Scientist: The target is TsaE, a bacterial protein involved in tRNA modification. Where does this antibody Fv sit on it?

Colleague: On an acidic, largely helical patch bordered by strands and loops. All the structures and binding effects we discuss are computed rather than measured.

Scientist: The target sequence is MEIRFMLDGIQEAARQFWQAGDGAKVFAFHGAMGAGKTTFIHALCAVKGVTSTVGSPTFSIINEYVWPGGSMFHIDLYRLKGEEEAIQAGVEDCLYSGNICLVEWPERAEGIFPDGTVPVFISAIDPQTRVLRIGDK

The starting design, numbered sequentially along each chain, is VH: EVKLVESGGGLVQPGGSLTLSCATSGFTNEYERDYWVRQTPEKRLEWVAYIRQYRGRKYYSDAVKGRFTISRDNAKNTLFLQMSRLKSEDTAVYYCARFENNLLTYWGQGTSVTVSS VL: DVVMTQTPLSLPVSLGDQASISCRSSQSPQGPLSFNAVHWYLQKPGQSPKLLIYKVSNRYSGVPDRFSGSGSGTDFTLKISRVEAEDLGVYFCSQRQQVPSLTFGGGTKLEIK

In silico complex, binder last:
Amino acid sequence: MEIRFMLDGIQEAARQFWQAGDGAKVFAFHGAMGAGKTTFIHALCAVKGVTSTVGSPTFSIINEYVWPGGSMFHIDLYRLKGEEEAIQAGVEDCLYSGNICLVEWPERAEGIFPDGTVPVFISAIDPQTRVLRIGDK
Amino acid sequence: EVKLVESGGGLVQPGGSLTLSCATSGFTNEYERDYWVRQTPEKRLEWVAYIRQYRGRKYYSDAVKGRFTISRDNAKNTLFLQMSRLKSEDTAVYYCARFENNLLTYWGQGTSVTVSS
Amino acid sequence: DVVMTQTPLSLPVSLGDQASISCRSSQSPQGPLSFNAVHWYLQKPGQSPKLLIYKVSNRYSGVPDRFSGSGSGTDFTLKISRVEAEDLGVYFCSQRQQVPSLTFGGGTKLEIK
């Protein structure tokens, strides 16, 4: 499934995402640096009713947010050297918690992801437009 | 309902080998995370080995690394601990234990291993 | 290298007494608190350990309300308001700060005076 959006349409794109991903808990976000993964994840949290920002220091590996459905985890694996470091940081426990997990840079720890993880691909068509592909193979 | 049953314990000489089994049944999801945990004669509890069933990631405590191997036969829902180069310090009751919601909730009854010098 | 220190190692009581067991971790929890929390187990004579209290203060299913847990940082406490005969056994605290490393306290034996 594909979703195309510009920055001013990001909230509607986030609503469409949640409709398409209904029932899944773990989402692995693929995309180059600057493709808009963090910005889109922030929009996803906002649509679910999270009021806190993802604006804590960017070197944080796991950020926990509260929403009406419980907890959500925003996980950024960029700085990790592999699966072992991710496990020691508590990432595996997040992924198996039954809470929504939005994971950036999943290739840093590919083996850690549970069955049923939904891959999400984000890319820029031009400076203002993003394409989101939900699910793969 | 849910069950874990260990077997394969016994008396073994130092340097010997032994394989423990843990049969699991009644679980809705067999793709969880499992431990072997041992209880020494002094009653101390120590983790031994860990396996994440999905994609087979395995870990070992420093005390057993290189000597023990954790594995699973998914067709039989059976967890194994292959122990080699056994030492007197490996004498313990060995439990298999399974997570539920990040809690080590389910424990078997244990199987006794005695390494007699 | 996380060390969990339990005190006392032996706790003789009369039935109906209040009991208090302490557990100290050598390190504060790292990462999300929901995973690095302290849990308590009871091992009755001849049985395997059974989960009693999870995430510091939550009673597991079927655990009587005379059991309560508290604590934060590195210091945690299990209390039994009125000890009954079925409560006798060995109590362990545990913490898993770094998966897969699972650490248990040395145990506290609750026994009749």
């Amino acid at each position: 499934m594909e979703i195309r959006f510009m920055l001013d349409g990001i909230q509607e794109a986030a609503r469409q995402f949640w409709q398409a991903g209904d029932g899944a808990k773990v989402f692995a976000f693929h995309g180059a640096m600057g493709a808009g993964k963090t910005t889109f994840i922030h929009a996803l949290c906002a649509v679910k009713g999270v009021t806190s920002t993802v604006g804590s220091p960017t070197f944080s590996i796991i950020n926990e947010y509260v929403w009406p459905g419980g907890s959500m985890f925003h996980i950024d694996l960029y700085r990790l050297k592999g699966e072992e470091e991710a496990i020691q940081a508590g990432v595996e426990d997040c992924l198996y918690s039954g809470n929504i997990c939005l994971v950036e840079w999943p290739e840093r720890a590919e083996g850690i992801f549970p069955d049923g993880t939904v891959p999400v691909f984000i890319s820029a068509i031009d400076p203002q437009t993003r394409v989101l592909r939900i699910g793969d193979k | 309902e849910v069950k874990l049953v260990e077997s394969g314990g016994g008396l073994v000489q130092p340097g010997g080998s032994l394989t423990l089994s843990c049969a699991t049944s009644g679980f809705t999801n067999e793709y969880e995370r499992d431990y072997w945990v041992r209880q020494t004669p002094e009653k101390r509890l120590e983790w031994v080995a860990y396996i994440r069933q999905y994609r087979g990631r395995k870990y070992y405590s420093d005390a057993v690394k290189g000597r023990f191997t954790i594995s699973r036969d998914n067709a039989k829902n059976t967890l194994f601990l292959q122990m080699s180069r056994l030492k007197s310090e490996d004498t313990a009751v060995y439990y298999c234990a399974r997570f539920e919601n990040n809690l080590l909730t389910y424990w078997g009854q244990g199987t006794s291993v005695t390494v007699s010098s | 290298d996380v060390v969990m220190t339990q005190t006392p190692l032996s706790l003789p009581v009369s039935l109906g007494d209040q009991a208090s067991i302490s557990c100290r971790s050598s390190q504060s929890p790292q990462g999300p608190l929901s995973f690095n929390a302290v849990h308590w187990y009871l091992q009755k004579p001849g049985q395997s350990p059974k989960l009693l209290i999870y995430k510091v203060s939550n009673r597991y299913s079927g655990v009587p309300d005379r059991f309560s847990g508290s604590g934060s940082g590195t210091d945690f406490t299990l209390k039994i308001s009125r000890v009954e005969a079925e409560d006798l056994g060995v109590y362990f605290c545990s913490q898993r700060q770094q998966v897969p490393s699972l650490t248990f306290g040395g145990g506290t034996k609750l026994e009749i005076k």

What does VH Y54N do?

Colleague: VH Y54, in CDR-H2, lies against the target's F113, P114 and D115. The change comes out ahead in the prediction and becomes the parent. Asparagine hydrogen-bonds to the target's Y96, while VH E30 reaches P114 and the D115 backbone, despite sharing D115's charge. The smaller side chain probably lets this edge settle closer.

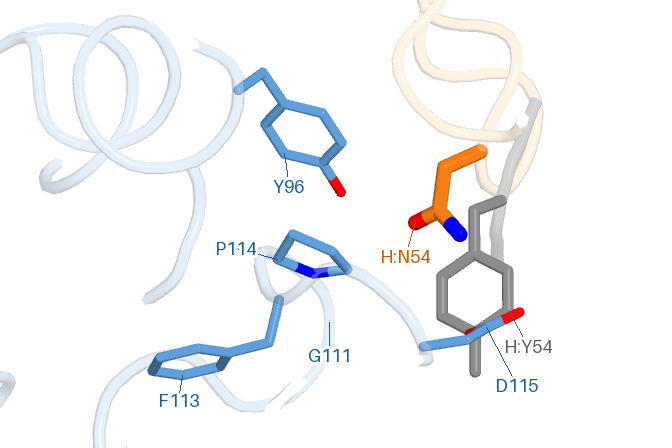
VH Y54N near the target's Y96 and F113 to D115, with the old side chain gray, the new one orange and target residues blue. These views use one predicted model apiece and draw its polar contacts as dashes; the text counts only contacts that most of the models share.

Scientist: How about VL P32L+L33S?

Colleague: In CDR-L1, P32 rests on the target's I62 and E64, and L33 grazes V54 and E64. Predicted affinity decreases sharply. No reliable binding arrangement emerges, so contacts cannot explain it. The loop may need proline's rigidity, a hydrophobic residue at 33, or both.

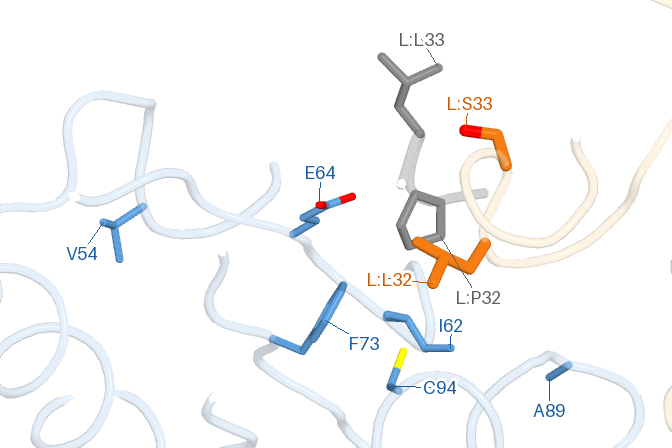
VL P32L+L33S near the target's V54, I62 and E64.

Scientist: And VH Y50R?

Colleague: VH Y50 hydrogen-bonds to the target's E92 and leans on it. The variant comes out behind in the prediction. Arginine forms a salt bridge with E92, but VH R33 loses its packing on Y96, and VH Y59 its hydrogen bond to E84. Another positive charge beside VH R33 and R52 may unsettle its neighbours.

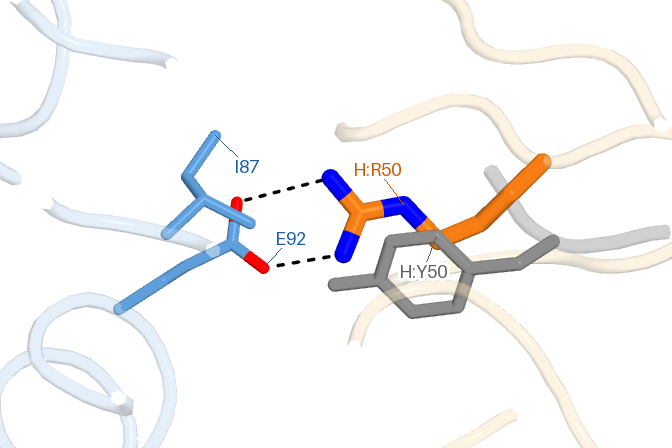
VH Y50R with the target's I87 and E92.

Scientist: What happens with VL L33W+F35Y?

Colleague: VL L33 only brushes the target, whereas VL F35 nestles against I62, G90, D93 and C94. The modelled interface deteriorates badly. Tryptophan reaches I62, but tyrosine merely skims G90 and D93. VL R96 and V99 gain polar contacts while VH E30 loses its hold, suggesting that added bulk shifts the whole Fv. Either change could be responsible.

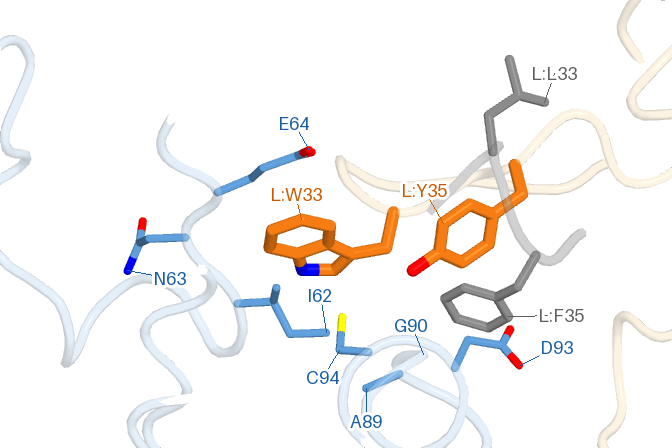
VL L33W+F35Y near the target's I62, G90, D93 and C94, with the old binder overlaid on the new pose.

Scientist: What about VH R57L with VL S34T?

Colleague: VH R57 lies along the target's E83 and I87, forming a salt bridge with E83, and VL S34 hydrogen-bonds to E64. The pair is predicted to diminish binding. Threonine keeps the E64 bond, but leucine makes only glancing contact, and VH E30 and R55 lose bonds to the target's backbone. The missing charge is the likelier cause, though it isn't isolated.

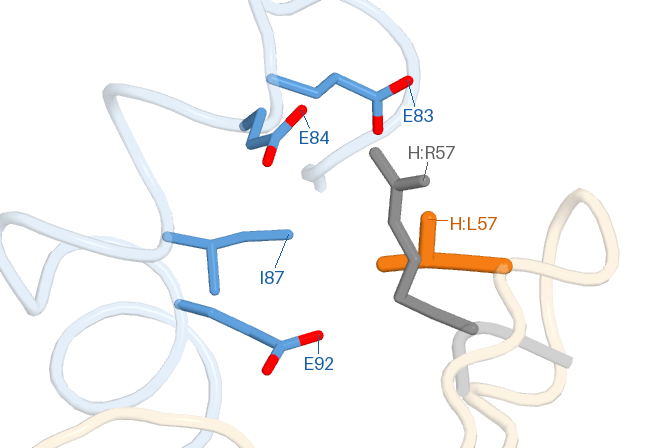
VH R57L near the target's E83, E84, I87 and E92.

Scientist: And VL Y60F?

Colleague: This CDR-L2 tyrosine has no lasting contact with the target. Predicted affinity is essentially unchanged, so the parent stays. Phenylalanine doesn't engage either, and the loss of VH R55's bond to the G111 backbone appears to cost little.

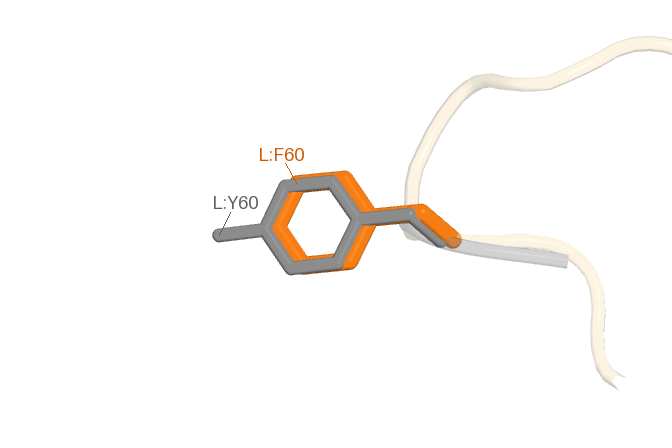
VL Y60F, with the old binder overlaid on the new pose and no target residue close enough to draw.

Scientist: How does VH N101Q with VL G31S fare?

Colleague: VH N101, in CDR-H3, just reaches the target's S97, and VL G31 makes no consistent contact. The modelled interface improves, and both changes carry forward. Neither new residue adds a contact, although VL L33 now rests on I62 and VH R55 loses its G111 bond. Serine might steady CDR-L1, but the contacts don't clearly explain the gain.

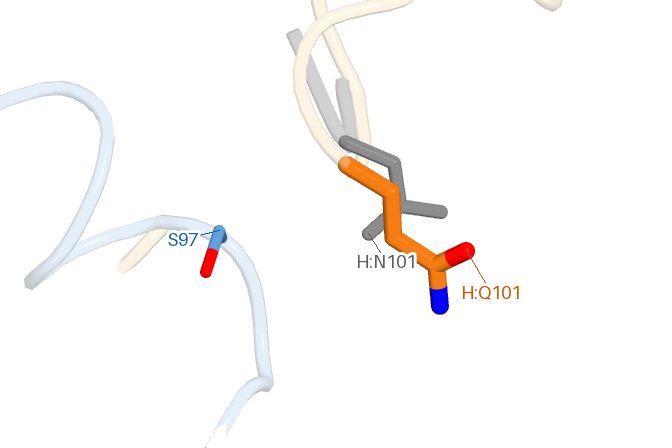
VH N101Q beside the target's S97.

Scientist: What does VH R57S do?

Colleague: In this parent, the arginine lies against the target's E83 and I87 and forms salt bridges with E83 and E84. Predicted affinity decreases steeply. Serine hardly reaches E83, and VH E30 loses its backbone bonds to D115 and G116. Together with the leucine variant, this suggests the position needs length and positive charge.

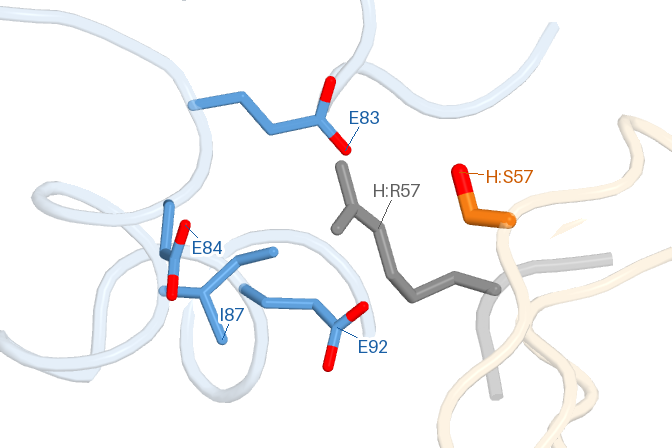
VH R57S near the target's E83, E84, I87 and E92.

Scientist: And VH Y31P+Y59S with VL P32A?

Colleague: VH Y31 covers the target's Y96 and P114, VH Y59 bonds to E84 and rests on I87, and VL P32 now sits against G55. The variant comes out far behind in the prediction. VH P31 retains only Y96, VH S59 loses contact, VL A32 touches only lightly, and VH E30 disengages. Losing the aromatic surfaces plausibly hurts, but the effects can't be separated.

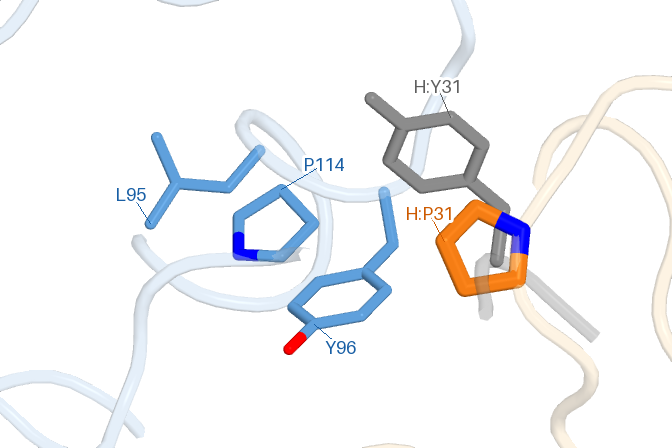
VH Y31P with the target's L95, Y96 and P114.

Scientist: What about VL L33V?

Colleague: The leucine rests on the target's I62. The prediction holds about level, and the parent keeps leucine. Valine makes the same contact, so a smaller hydrophobic side chain seems sufficient.

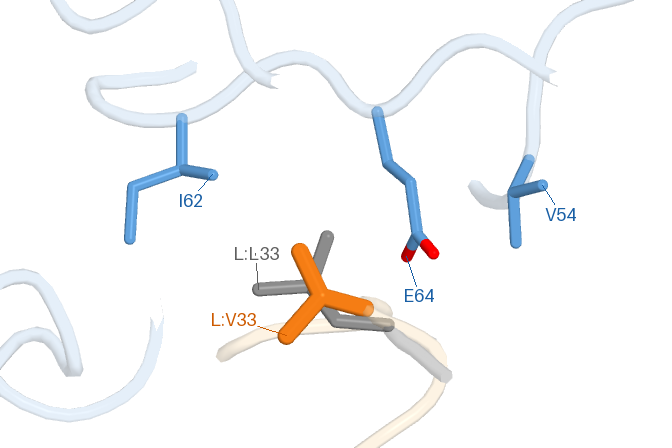
VL L33V near the target's V54, I62 and E64.

Scientist: How about VH Y50D+R55L with VL R96N?

Colleague: VH Y50 hydrogen-bonds to the target's E92. VH R55 lies on G111, bonds to the F113 backbone and pairs with D115, while VL R96 pairs with D93. The combination is predicted to diminish binding greatly. The Fv finds no dependable placement. Removing positive charges while adding a negative one probably suits this acidic surface poorly.

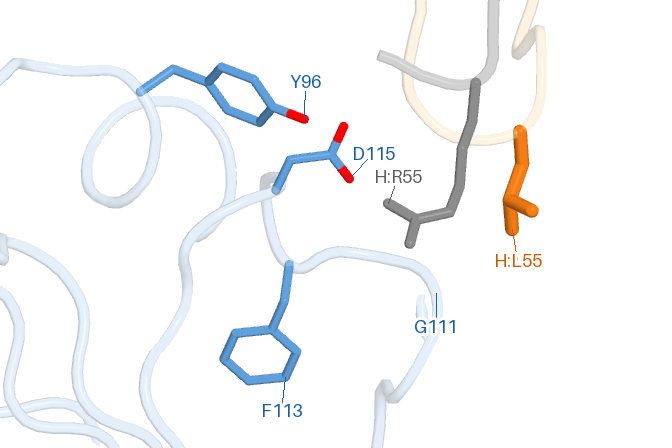
VH R55L near the target's Y96, G111, F113 and D115.

Scientist: And VH R33H+R55W with VL S34Y?

Colleague: VH R33 forms a salt bridge with the target's D93 and holds Y96 by packing and a backbone bond. VH R55 grips the loop around D115, and VL S34 bonds to E64 through side chain and backbone. The modelled interface deteriorates severely. With no trustworthy structure to inspect, I can only infer that these rings cannot replace the charged and small polar residues.

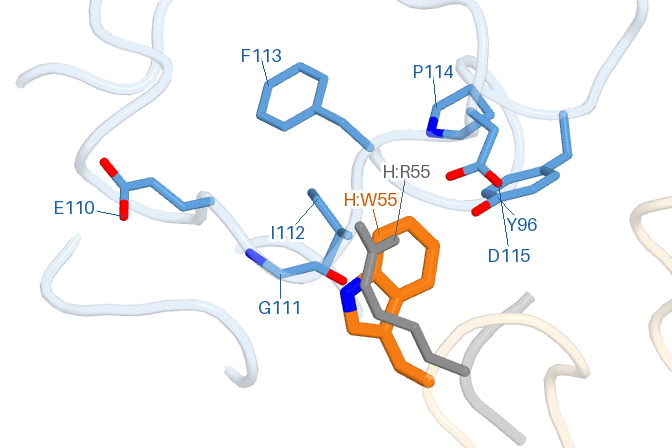
VH R55W near the target's Y96 and residues E110 to D115.

Scientist: What does VH R55K do?

Colleague: The arginine engages the target's G111, F113 and D115. Predicted affinity stays about the same, and the parent is retained. Lysine reproduces those contacts, so a flexible, positive side chain appears to be enough.

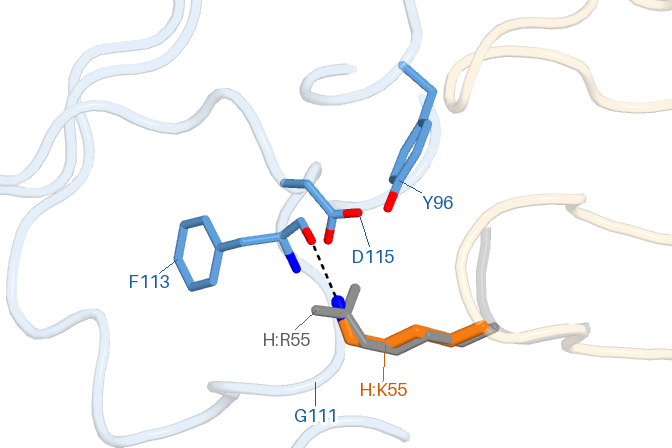
VH R55K near the target's Y96, G111, F113 and D115.

Scientist: And VH R55K with VL Q30P+V99S?

Colleague: VH R55 has those same partners, VL Q30 makes no sustained contact, and VL V99, in CDR-L3, rests on the target's I87. The variant is predicted to boost binding and becomes the parent. Lysine keeps the contacts, proline stays clear of the target, and serine retains I87 while adding a hydrogen bond to D93. VL L33, F35 and R96 gain packing on V54, I62 and D93, respectively. Since lysine alone is neutral, the VL changes probably matter, through the new bond, a stiffer CDR-L1, or both.

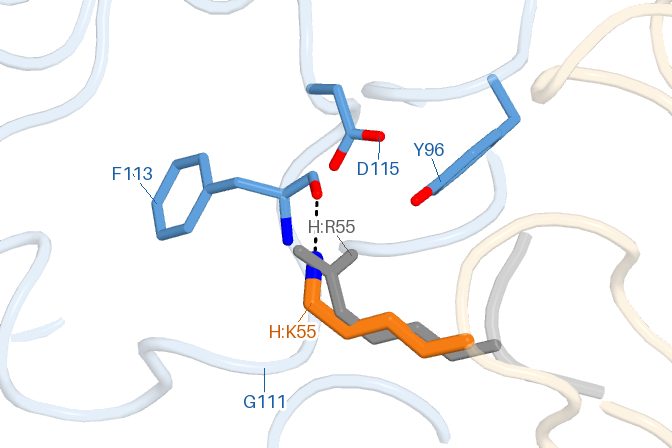
The VH R55K change of this variant, with the target's Y96, G111, F113 and D115.

Scientist: Which design is best overall?

Colleague: That last variant, which comes out far ahead of the start in the prediction. It carries VH Y54N+R55K+N101Q and VL Q30P+G31S+V99S, and its modelled interface is confident.

Its sequence is VH: EVKLVESGGGLVQPGGSLTLSCATSGFTNEYERDYWVRQTPEKRLEWVAYIRQNKGRKYYSDAVKGRFTISRDNAKNTLFLQMSRLKSEDTAVYYCARFEQNLLTYWGQGTSVTVSS VL: DVVMTQTPLSLPVSLGDQASISCRSSQSPPSPLSFNAVHWYLQKPGQSPKLLIYKVSNRYSGVPDRFSGSGSGTDFTLKISRVEAEDLGVYFCSQRQQSPSLTFGGGTKLEIK

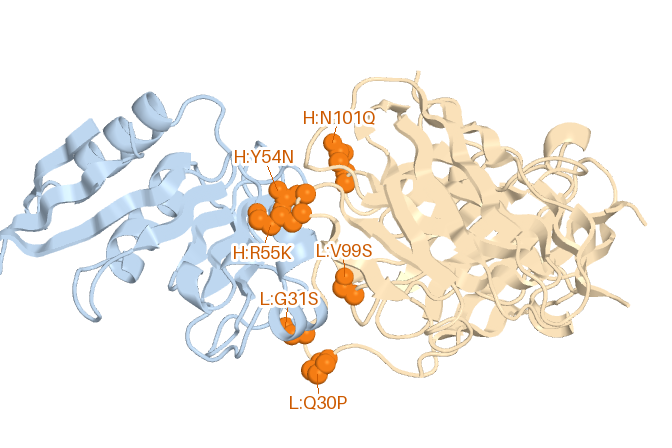
The final complex, with the target pale blue, the binder pale orange and side chains that differ from the start as orange spheres.

Scientist: So what does this target want from a binder?

Colleague: The predictions favor positive side chains facing its acids: VH R33 and R52 and VL R96 around E83, E92 and D93, and arginine or lysine at VH 55 for D115. They also favor arginine at VH 57, although it only packs against E83 in the final model.

Neutral hydrogen bonders suit VH 50 at E92, VH 54 at Y96, VL 34 at E64 and VL 99 at D93. Aromatic packing comes from VH Y31 on Y96 and P114, VH Y59 on I87, and VL F35 between I62 and C94, with leucine or valine at VL 33.

The predictions argue against stripping the positive charges, and against adding one at VH 50. With less certainty, since those changes come in groups, they disfavor removing the contacting tyrosines at VH 31 and 59, replacing VL P32, or crowding CDR-L1 with larger rings.